Designing a minibinder against a Bacteroidota aspartyl protease

An aspartate, the residue that gives aspartyl proteases their name, stands out in this largely hydrophobic site. The target is an aspartyl protease family protein from Bacteroidota, or possibly one domain of it. Every structure and binding verdict here comes from computation rather than experiment.

Target sequence: MNIKLKIQKIPPGGSHIFVKGKIGGKKVTYLIDTGASKSVIDKTYVEKHFSELHVVESKHSTTGLGATYDKSSFITIPNIQIGDFIIPKKEFGLLDLSMINTAYQQAGLDPIIVIIGGDILLKYKGIIDYKNKLIKLYSK

Starting binder: SFFLPAALVPRDILAFAFLRAIVMNPGASPESVARDFFGSGFDQLSPEDRRELLEIAELMRRYARKSERAARRISRRFERWLRRVLRKLQQ

The two are predicted to dock like this:
């Protein structure tokens, strides 16, 4: 399936790749990141729109030496659309994207709700076509 | 808190966001902006890592609006700093 990309140059760095979709029927913007191994969803968005869903937290092992590590949190979201490409459910890491989205807003860009990483891109055989500004996704 | 999930975000995105936070808040000290950006993660930095972050933030405040070349160099320095910090926390 061919899905339109927006490729936006964002000084002083490189280009950011955005794609439109839906989560639970609501229109959202995704960022594509080929360098991330795990896809993430905005913590604030989940708290507002998916407060009923179960968040799975990884437990820290306490060594008794005063070291404390932050928990990692995950959530499974049903009914994901990347363009019109349907993913029935996907586990995401939770991450607070508020500071990133503040920077995007200041630059006149839409907030991102999900960062699409290598887990999605590998599973659905993603092809990023810079020439035609498309991502191609294929079901299993 | 900040650094474990931050390994899941492109470092250039975080550099862009931090640079804008520094530049767009001229009335706030670079340290107060950094504390807000990193949250509790700021206090988890070693004194050396914290000192280097604040030096980068001062350079961003001082030079980033004056030259796109300077902004790019400082942003790449932030990305290298962040990579090193994330490697420490993931090891």
């Amino acid at each position: 399936m061919n899905i339109k990309l927006k490729i936006q140059k964002i000084p002083p760095g490189g280009s950011h790749i955005f794609v439109k979709g839906k989560i639970g029927g609501k229109k959202v913007t995704y960022l594509i990141d080929t360098g991330a191994s795990k896809s993430v969803i905005d913590k604030t968005y989940v708290e507002k729109h998916f407060s009923e869903l179960h968040v799975v937290e990884s437990k820290h092992s306490t060594t008794g030496l005063g070291a404390t590590y932050d928990k990692s949190s995950f959530i499974t979201i049903p009914n994901i659309q990347i363009g019109d490409f349907i993913i029935p459910k996907k586990e995401f890491g939770l991450l607070d994207l508020s500071m990133i989205n503040t920077a995007y807003q200041q630059a006149g860009l839409d907030p991102i709700i999900v960062i699409i990483g290598g887990d999605i891109l590998l599973k659905y055989k993603g092809i990023i076509d810079y020439k035609n500004k498309l991502i191609k996704l294929y079901s299993k | 808190s900040f650094f474990l999930p931050a390994a899941l975000v492109p470092r250039d995105i975080l550099a862009f966001a931090f640079l804008r936070a520094i530049v767009m808040n001229p009335g706030a000290s670079p340290e107060s902006v950094a504390r807000d950006f990193f949250g509790s993660g700021f206090d988890q930095l070693s004194p050396e890592d914290r000192r280097e972050l604040l030096e980068i933030a001062e350079l961003m405040r001082r030079y980033a609006r004056k030259s796109e070349r300077a902004a790019r160099r400082i942003s790449r320095r932030f990305e290298r700093w962040l990579r090193r910090v994330l490697r420490k926390l993931q090891q």

At the start, the binder's helix 1 lies against target Val40, Leu95 and Met99, while helix 2 contacts a surface that includes target Pro12, His16, Ile100 and Gln106. All swaps are in the binder, and each mutant is made from, and compared with, the best design so far.

Mutant 1. What does changing phenylalanine 16 to alanine in helix 2 do? Prediction: a large loss. The ring rests on target Ile10, Ala103 and Tyr104, and without it the binder has no reliable placement. A methyl group is probably too small to reach across this patch.

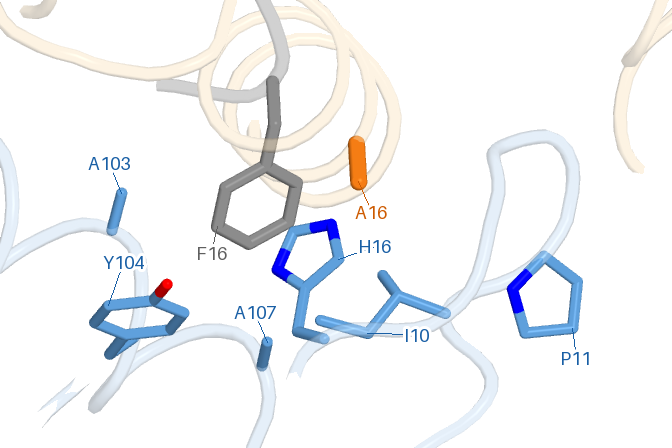
Phenylalanine 16 to alanine, with the old side chain gray, the new one orange and target residues, including Ile10, Ala103 and Tyr104, blue. The close-ups each come from a single predicted structure, whose polar contacts are dashed; the text goes by what most predictions agree on, which may be fewer bonds.

Mutant 2. What about phenylalanine 16 to aspartate? Prediction: affinity stays about level. The binder shifts, and the aspartate trades the ring's contacts for hydrogen bonds to target His16 and the backbone of target Gly14. These may offset the missing hydrophobic packing. The starting design stays.

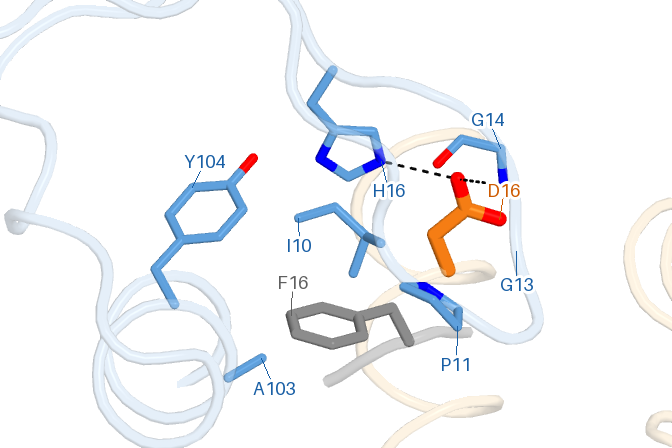
Phenylalanine 16 to aspartate, near target Ile10, Gly14, His16 and Tyr104.

Mutant 3. How does leucine 19 to aspartate, a turn further along, fare? Prediction: essentially no change. Position 19 lets go of target Pro12, and binder Arg20 stops packing against target Gln106. Binder Ser75 now meets that proline, perhaps compensating. The swap is not kept.

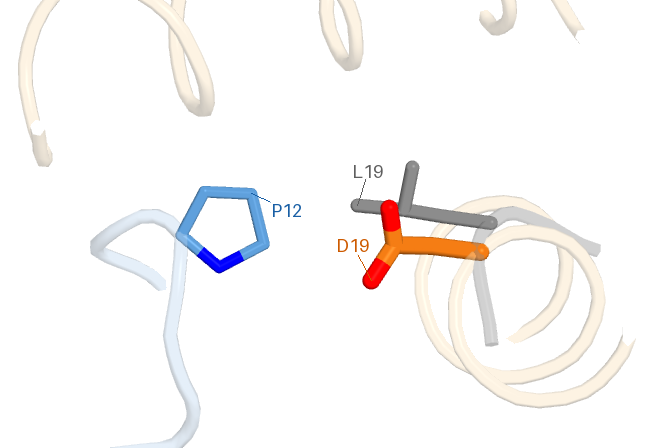
Leucine 19 to aspartate, beside target Pro12.

Mutant 4. What comes of combining phenylalanine 2 to tyrosine, phenylalanine 16 to tyrosine and alanine 71 to aspartate? Prediction: affinity falls sharply. Beforehand, binder Phe2 touches target Met99, binder Phe16 covers its hydrophobic patch, and binder Ala71 meets target Pro12. No trustworthy complex emerges afterward. Burying polar groups may be costly, but no single swap can be blamed.

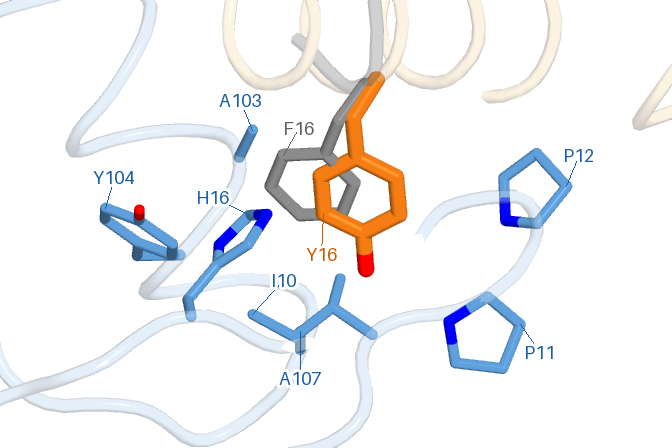
Phenylalanine 16 to tyrosine, laid onto the earlier pose near target Ile10, Ala103 and Tyr104.

Mutant 5. And valine 9 to tyrosine, isoleucine 13 to glutamine and alanine 71 to asparagine? Prediction: the set is expected to hurt badly. The original residues contact target Leu95, the target cluster of His16, Leu31 and Ile100, and target Pro12, respectively. The mutant cannot be placed with confidence. An amide may suit that mostly nonpolar cluster poorly, though its effect is not isolated.

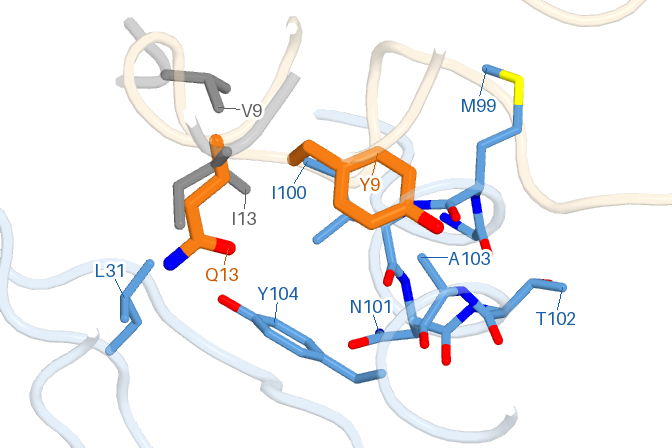
Isoleucine 13 to glutamine and valine 9 to tyrosine, laid onto the earlier pose near target Leu31, Met99 and Ile100.

Mutant 6. Where does phenylalanine 16 to serine lead? Prediction: a large loss. No dependable binding arrangement remains. Serine, like alanine, seems to offer neither the ring's packing nor the hydrogen bonding of aspartate's carboxylate. The starting design is still the best so far.

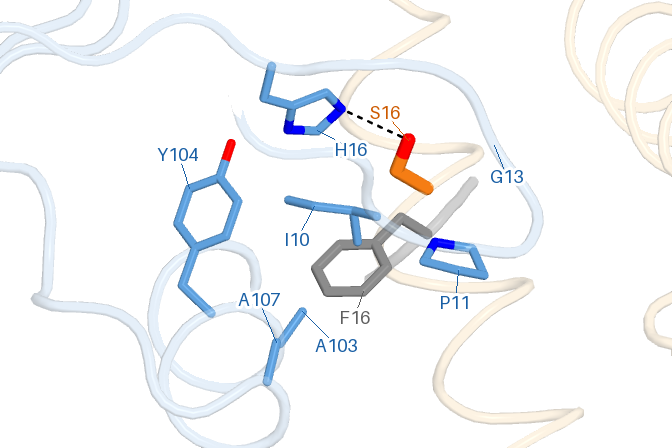
Phenylalanine 16 to serine, near target Ile10, His16 and Tyr104.

Mutant 7. What follows from leucine 8 to tyrosine, arginine 20 to serine and methionine 24 to glutamine? Prediction: a gain. In helix 1, binder Tyr8 keeps the contact with target Val40, and its longer side chain also reaches target Lys38. In helix 2, binder Ser20 stays against target Ala103 and hydrogen bonds to target Gln106, whose backbone the arginine bonds to in the starting design. Binder Gln24 leans on that glutamine, as methionine does. The credit cannot be divided, and all three swaps carry forward.

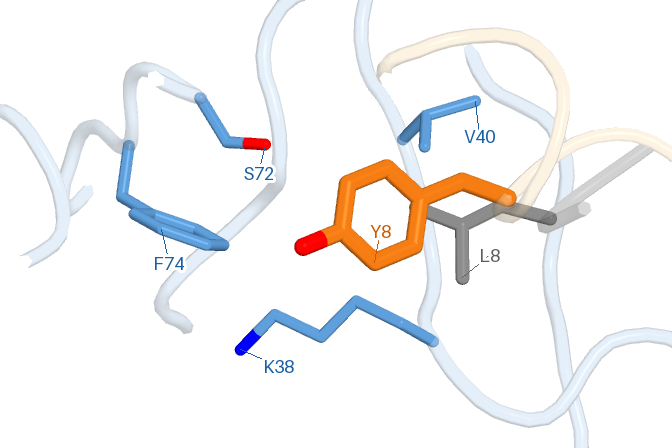
Leucine 8 to tyrosine, near target Lys38 and Val40.

Mutant 8. How do phenylalanine 16 to leucine, glutamine 24 to asparagine and glutamine 90 to tyrosine perform? Prediction: affinity falls. The leucine retains target Ile10 and Tyr104 but misses target Ala103. The asparagine hydrogen bonds to target Gln106 instead of packing there, and position 90 loses a faint contact with target Tyr69. Thinner packing is a plausible cause, and the set is dropped.

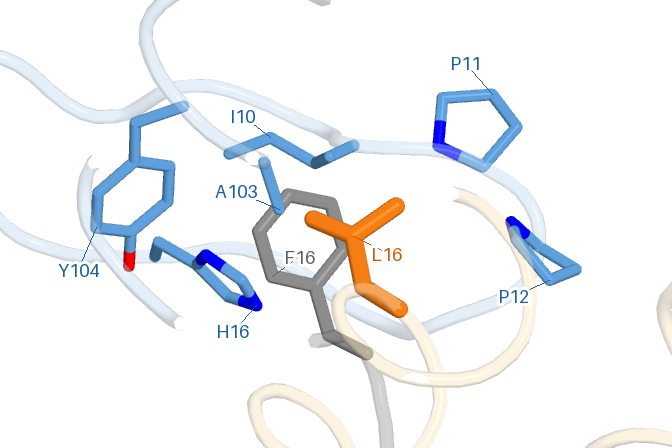
Phenylalanine 16 to leucine, near target Ile10, Ala103 and Tyr104.

Mutant 9. What of proline 5 to phenylalanine, alanine 17 to arginine and glutamate 68 to isoleucine? Prediction: a heavy loss. Originally, the proline rests on target Leu95, the alanine sits against target Ile100, and the glutamate grazes target Pro12. The mutant finds no convincing fit. A long, charged arginine may crowd target Ile100, although the other swaps could contribute.

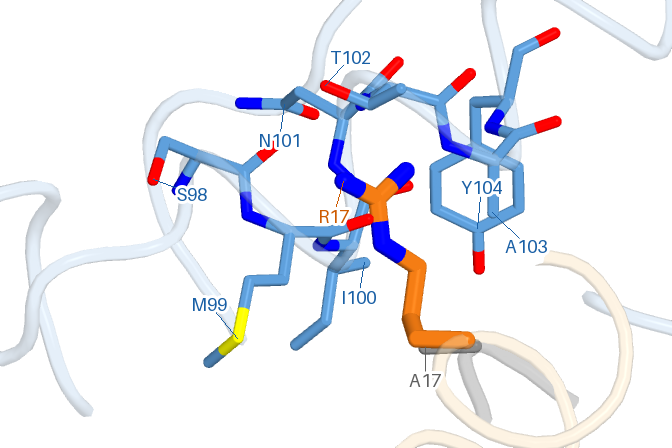
Alanine 17 to arginine, laid onto the earlier pose near target Met99, Ile100 and Ala103.

Mutant 10. What happens with serine 1 to lysine, phenylalanine 37 to leucine and arginine 72 to phenylalanine? Prediction: together they are expected to hurt. The binder moves, and the serine's hydrogen bonds to target Asp70 give way to a lysine skimming target Thr68 and Tyr69. Binder Leu37 still meets target Met99, while binder Phe72 keeps target Pro12 and adds target Gly13. The lost hydrogen bonds may outweigh that addition.

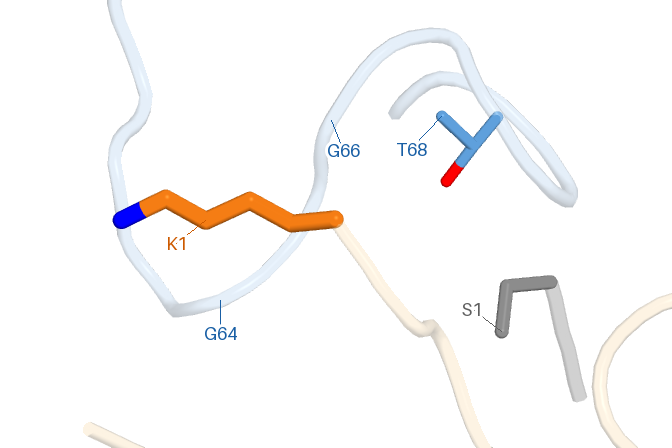
Serine 1 to lysine, with the old binder laid onto the new pose, near target Gly64, Gly66 and Thr68.

Mutant 11. What does alanine 17 to tyrosine do alone? Prediction: affinity falls steeply. The alanine's methyl faces target Ile100, and with a ring there the binder's placement becomes uncertain. This suggests little spare room, consistent with the arginine in mutant 9.

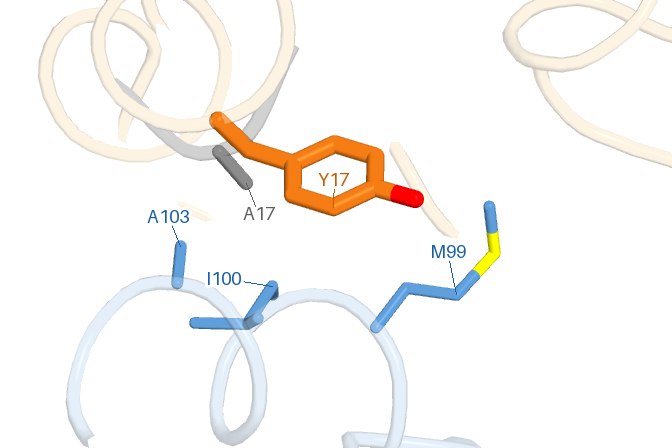
Alanine 17 to tyrosine, near target Met99, Ile100 and Ala103.

Mutant 12. How does proline 5 to isoleucine in helix 1 fare? Prediction: affinity rises. Isoleucine keeps the contact with target Leu95, and the binder shifts so that its Tyr8 reaches that leucine too. The branched side chain may fit this nonpolar surface better, or removing proline may let the helix settle differently. This swap joins the best design so far.

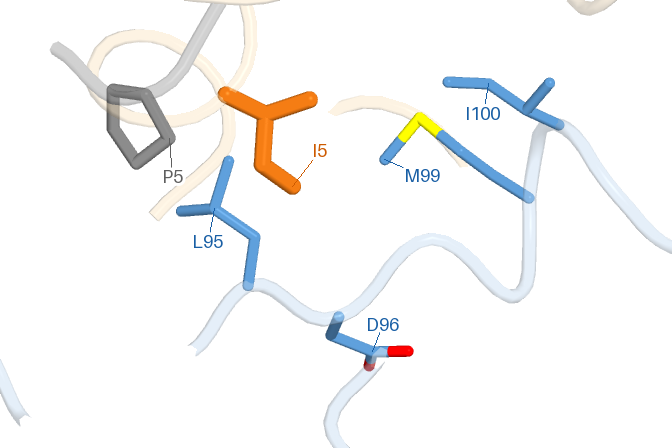
Proline 5 to isoleucine, with the old binder laid onto the new pose, near target Leu95 and Met99.

Mutant 13. What results from leucine 4 to alanine, tyrosine 8 to phenylalanine and serine 20 to tryptophan? Prediction: a loss. Position 4 gives up target Tyr69 and only brushes target Leu95 and Asp70, while position 8 loses target Lys38. Binder Trp20 adds packing against target Gln106 and Ala107, but binder Gln24 leaves that glutamine. The extra bulk apparently fails to repay the lost contacts.

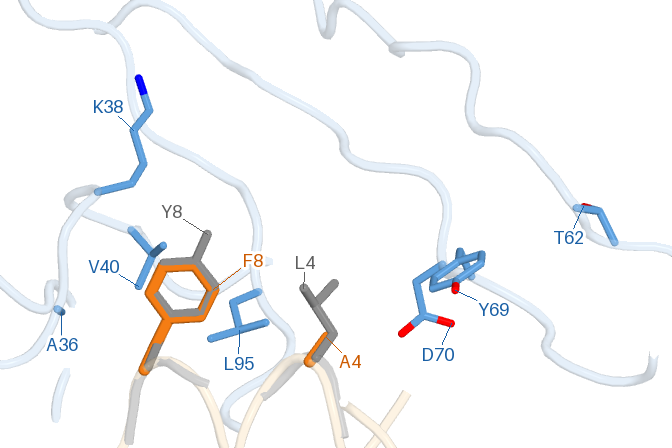
Tyrosine 8 to phenylalanine and leucine 4 to alanine, near target Lys38, Val40, Tyr69 and Leu95.

Mutant 14. And leucine 4 to arginine? Prediction: about even. Arginine stays on target Leu95, exchanges target Tyr69 for target Ser72, and hydrogen bonds to the backbone of target Leu94. Its aliphatic stem probably stands in for leucine, which is retained.

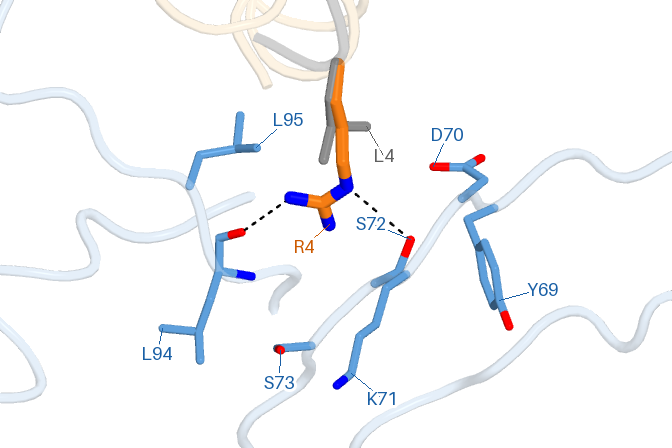
Leucine 4 to arginine, near target Tyr69, Ser72, Leu94 and Leu95.

Mutant 15. What is the effect of phenylalanine 37 to tyrosine in helix 3? Prediction: the swap is expected to hurt. Both rings lie against target Met99, so the contacts do not explain the difference.

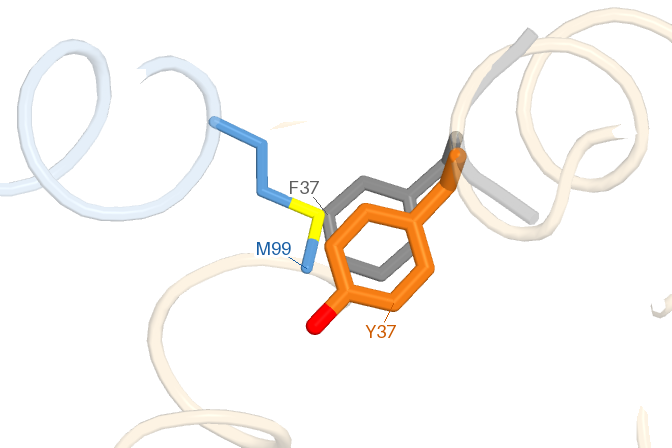
Phenylalanine 37 to tyrosine, beside target Met99.

Mutant 16. What does valine 23 to leucine in helix 2 bring? Prediction: no appreciable change. Neither side chain touches the target consistently, which may be why, although binder Leu4 does lose target Tyr69. Valine stays.

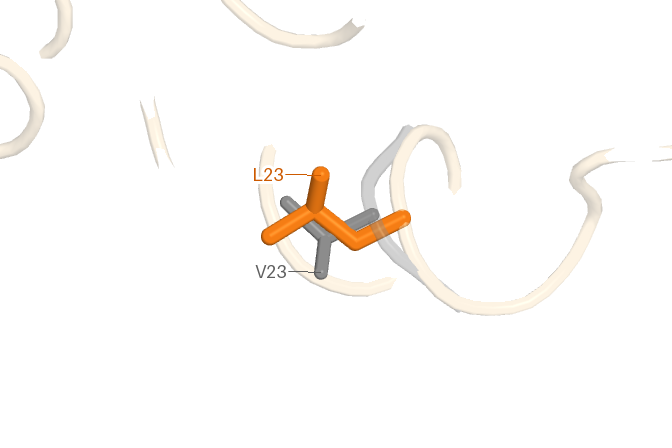
Valine 23 to leucine, with no target residue close enough to draw.

The overall best is mutant 12, a large predicted gain over the start. It carries proline 5 to isoleucine, leucine 8 to tyrosine, arginine 20 to serine and methionine 24 to glutamine.

Final binder: SFFLIAAYVPRDILAFAFLSAIVQNPGASPESVARDFFGSGFDQLSPEDRRELLEIAELMRRYARKSERAARRISRRFERWLRRVLRKLQQ

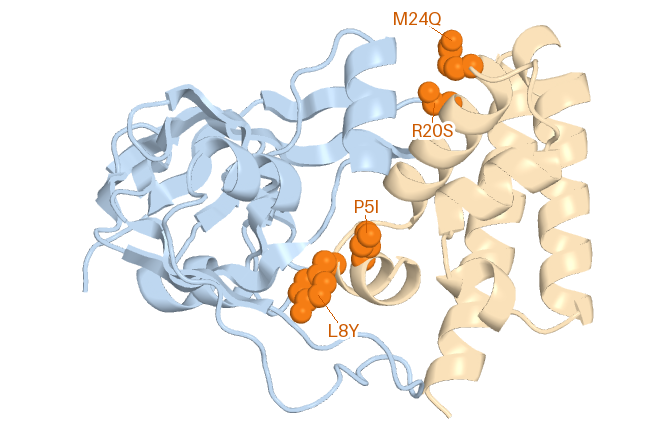
The final complex, with the target pale blue, the binder pale orange and side chains that differ from the start as orange spheres.

The predictions favor a hydrophobic interface with polar edges. In helix 1, binder Leu4, Ile5 and Tyr8 gather around target Leu95, with the tyrosine extending to target Lys38 and Val40. Position 4 also tolerates arginine. In helix 2, nonpolar binder Ile13, Leu14 and a small Ala17 cover target Ile100, while binder Phe16 spans target Ile10, Ala103 and Tyr104. Binder Asp12 hydrogen bonds to target Gly14 and His16, polar binder Ser20 and Gln24 meet target Gln106, and binder Phe2 and Phe37 rest on target Met99.

The clearest things to avoid are bulk at binder position 17, tyrosine at 37, and alanine or serine at 16. Of the replacements tried at 16, only aspartate, with its own hydrogen bonds, leaves predicted affinity about level.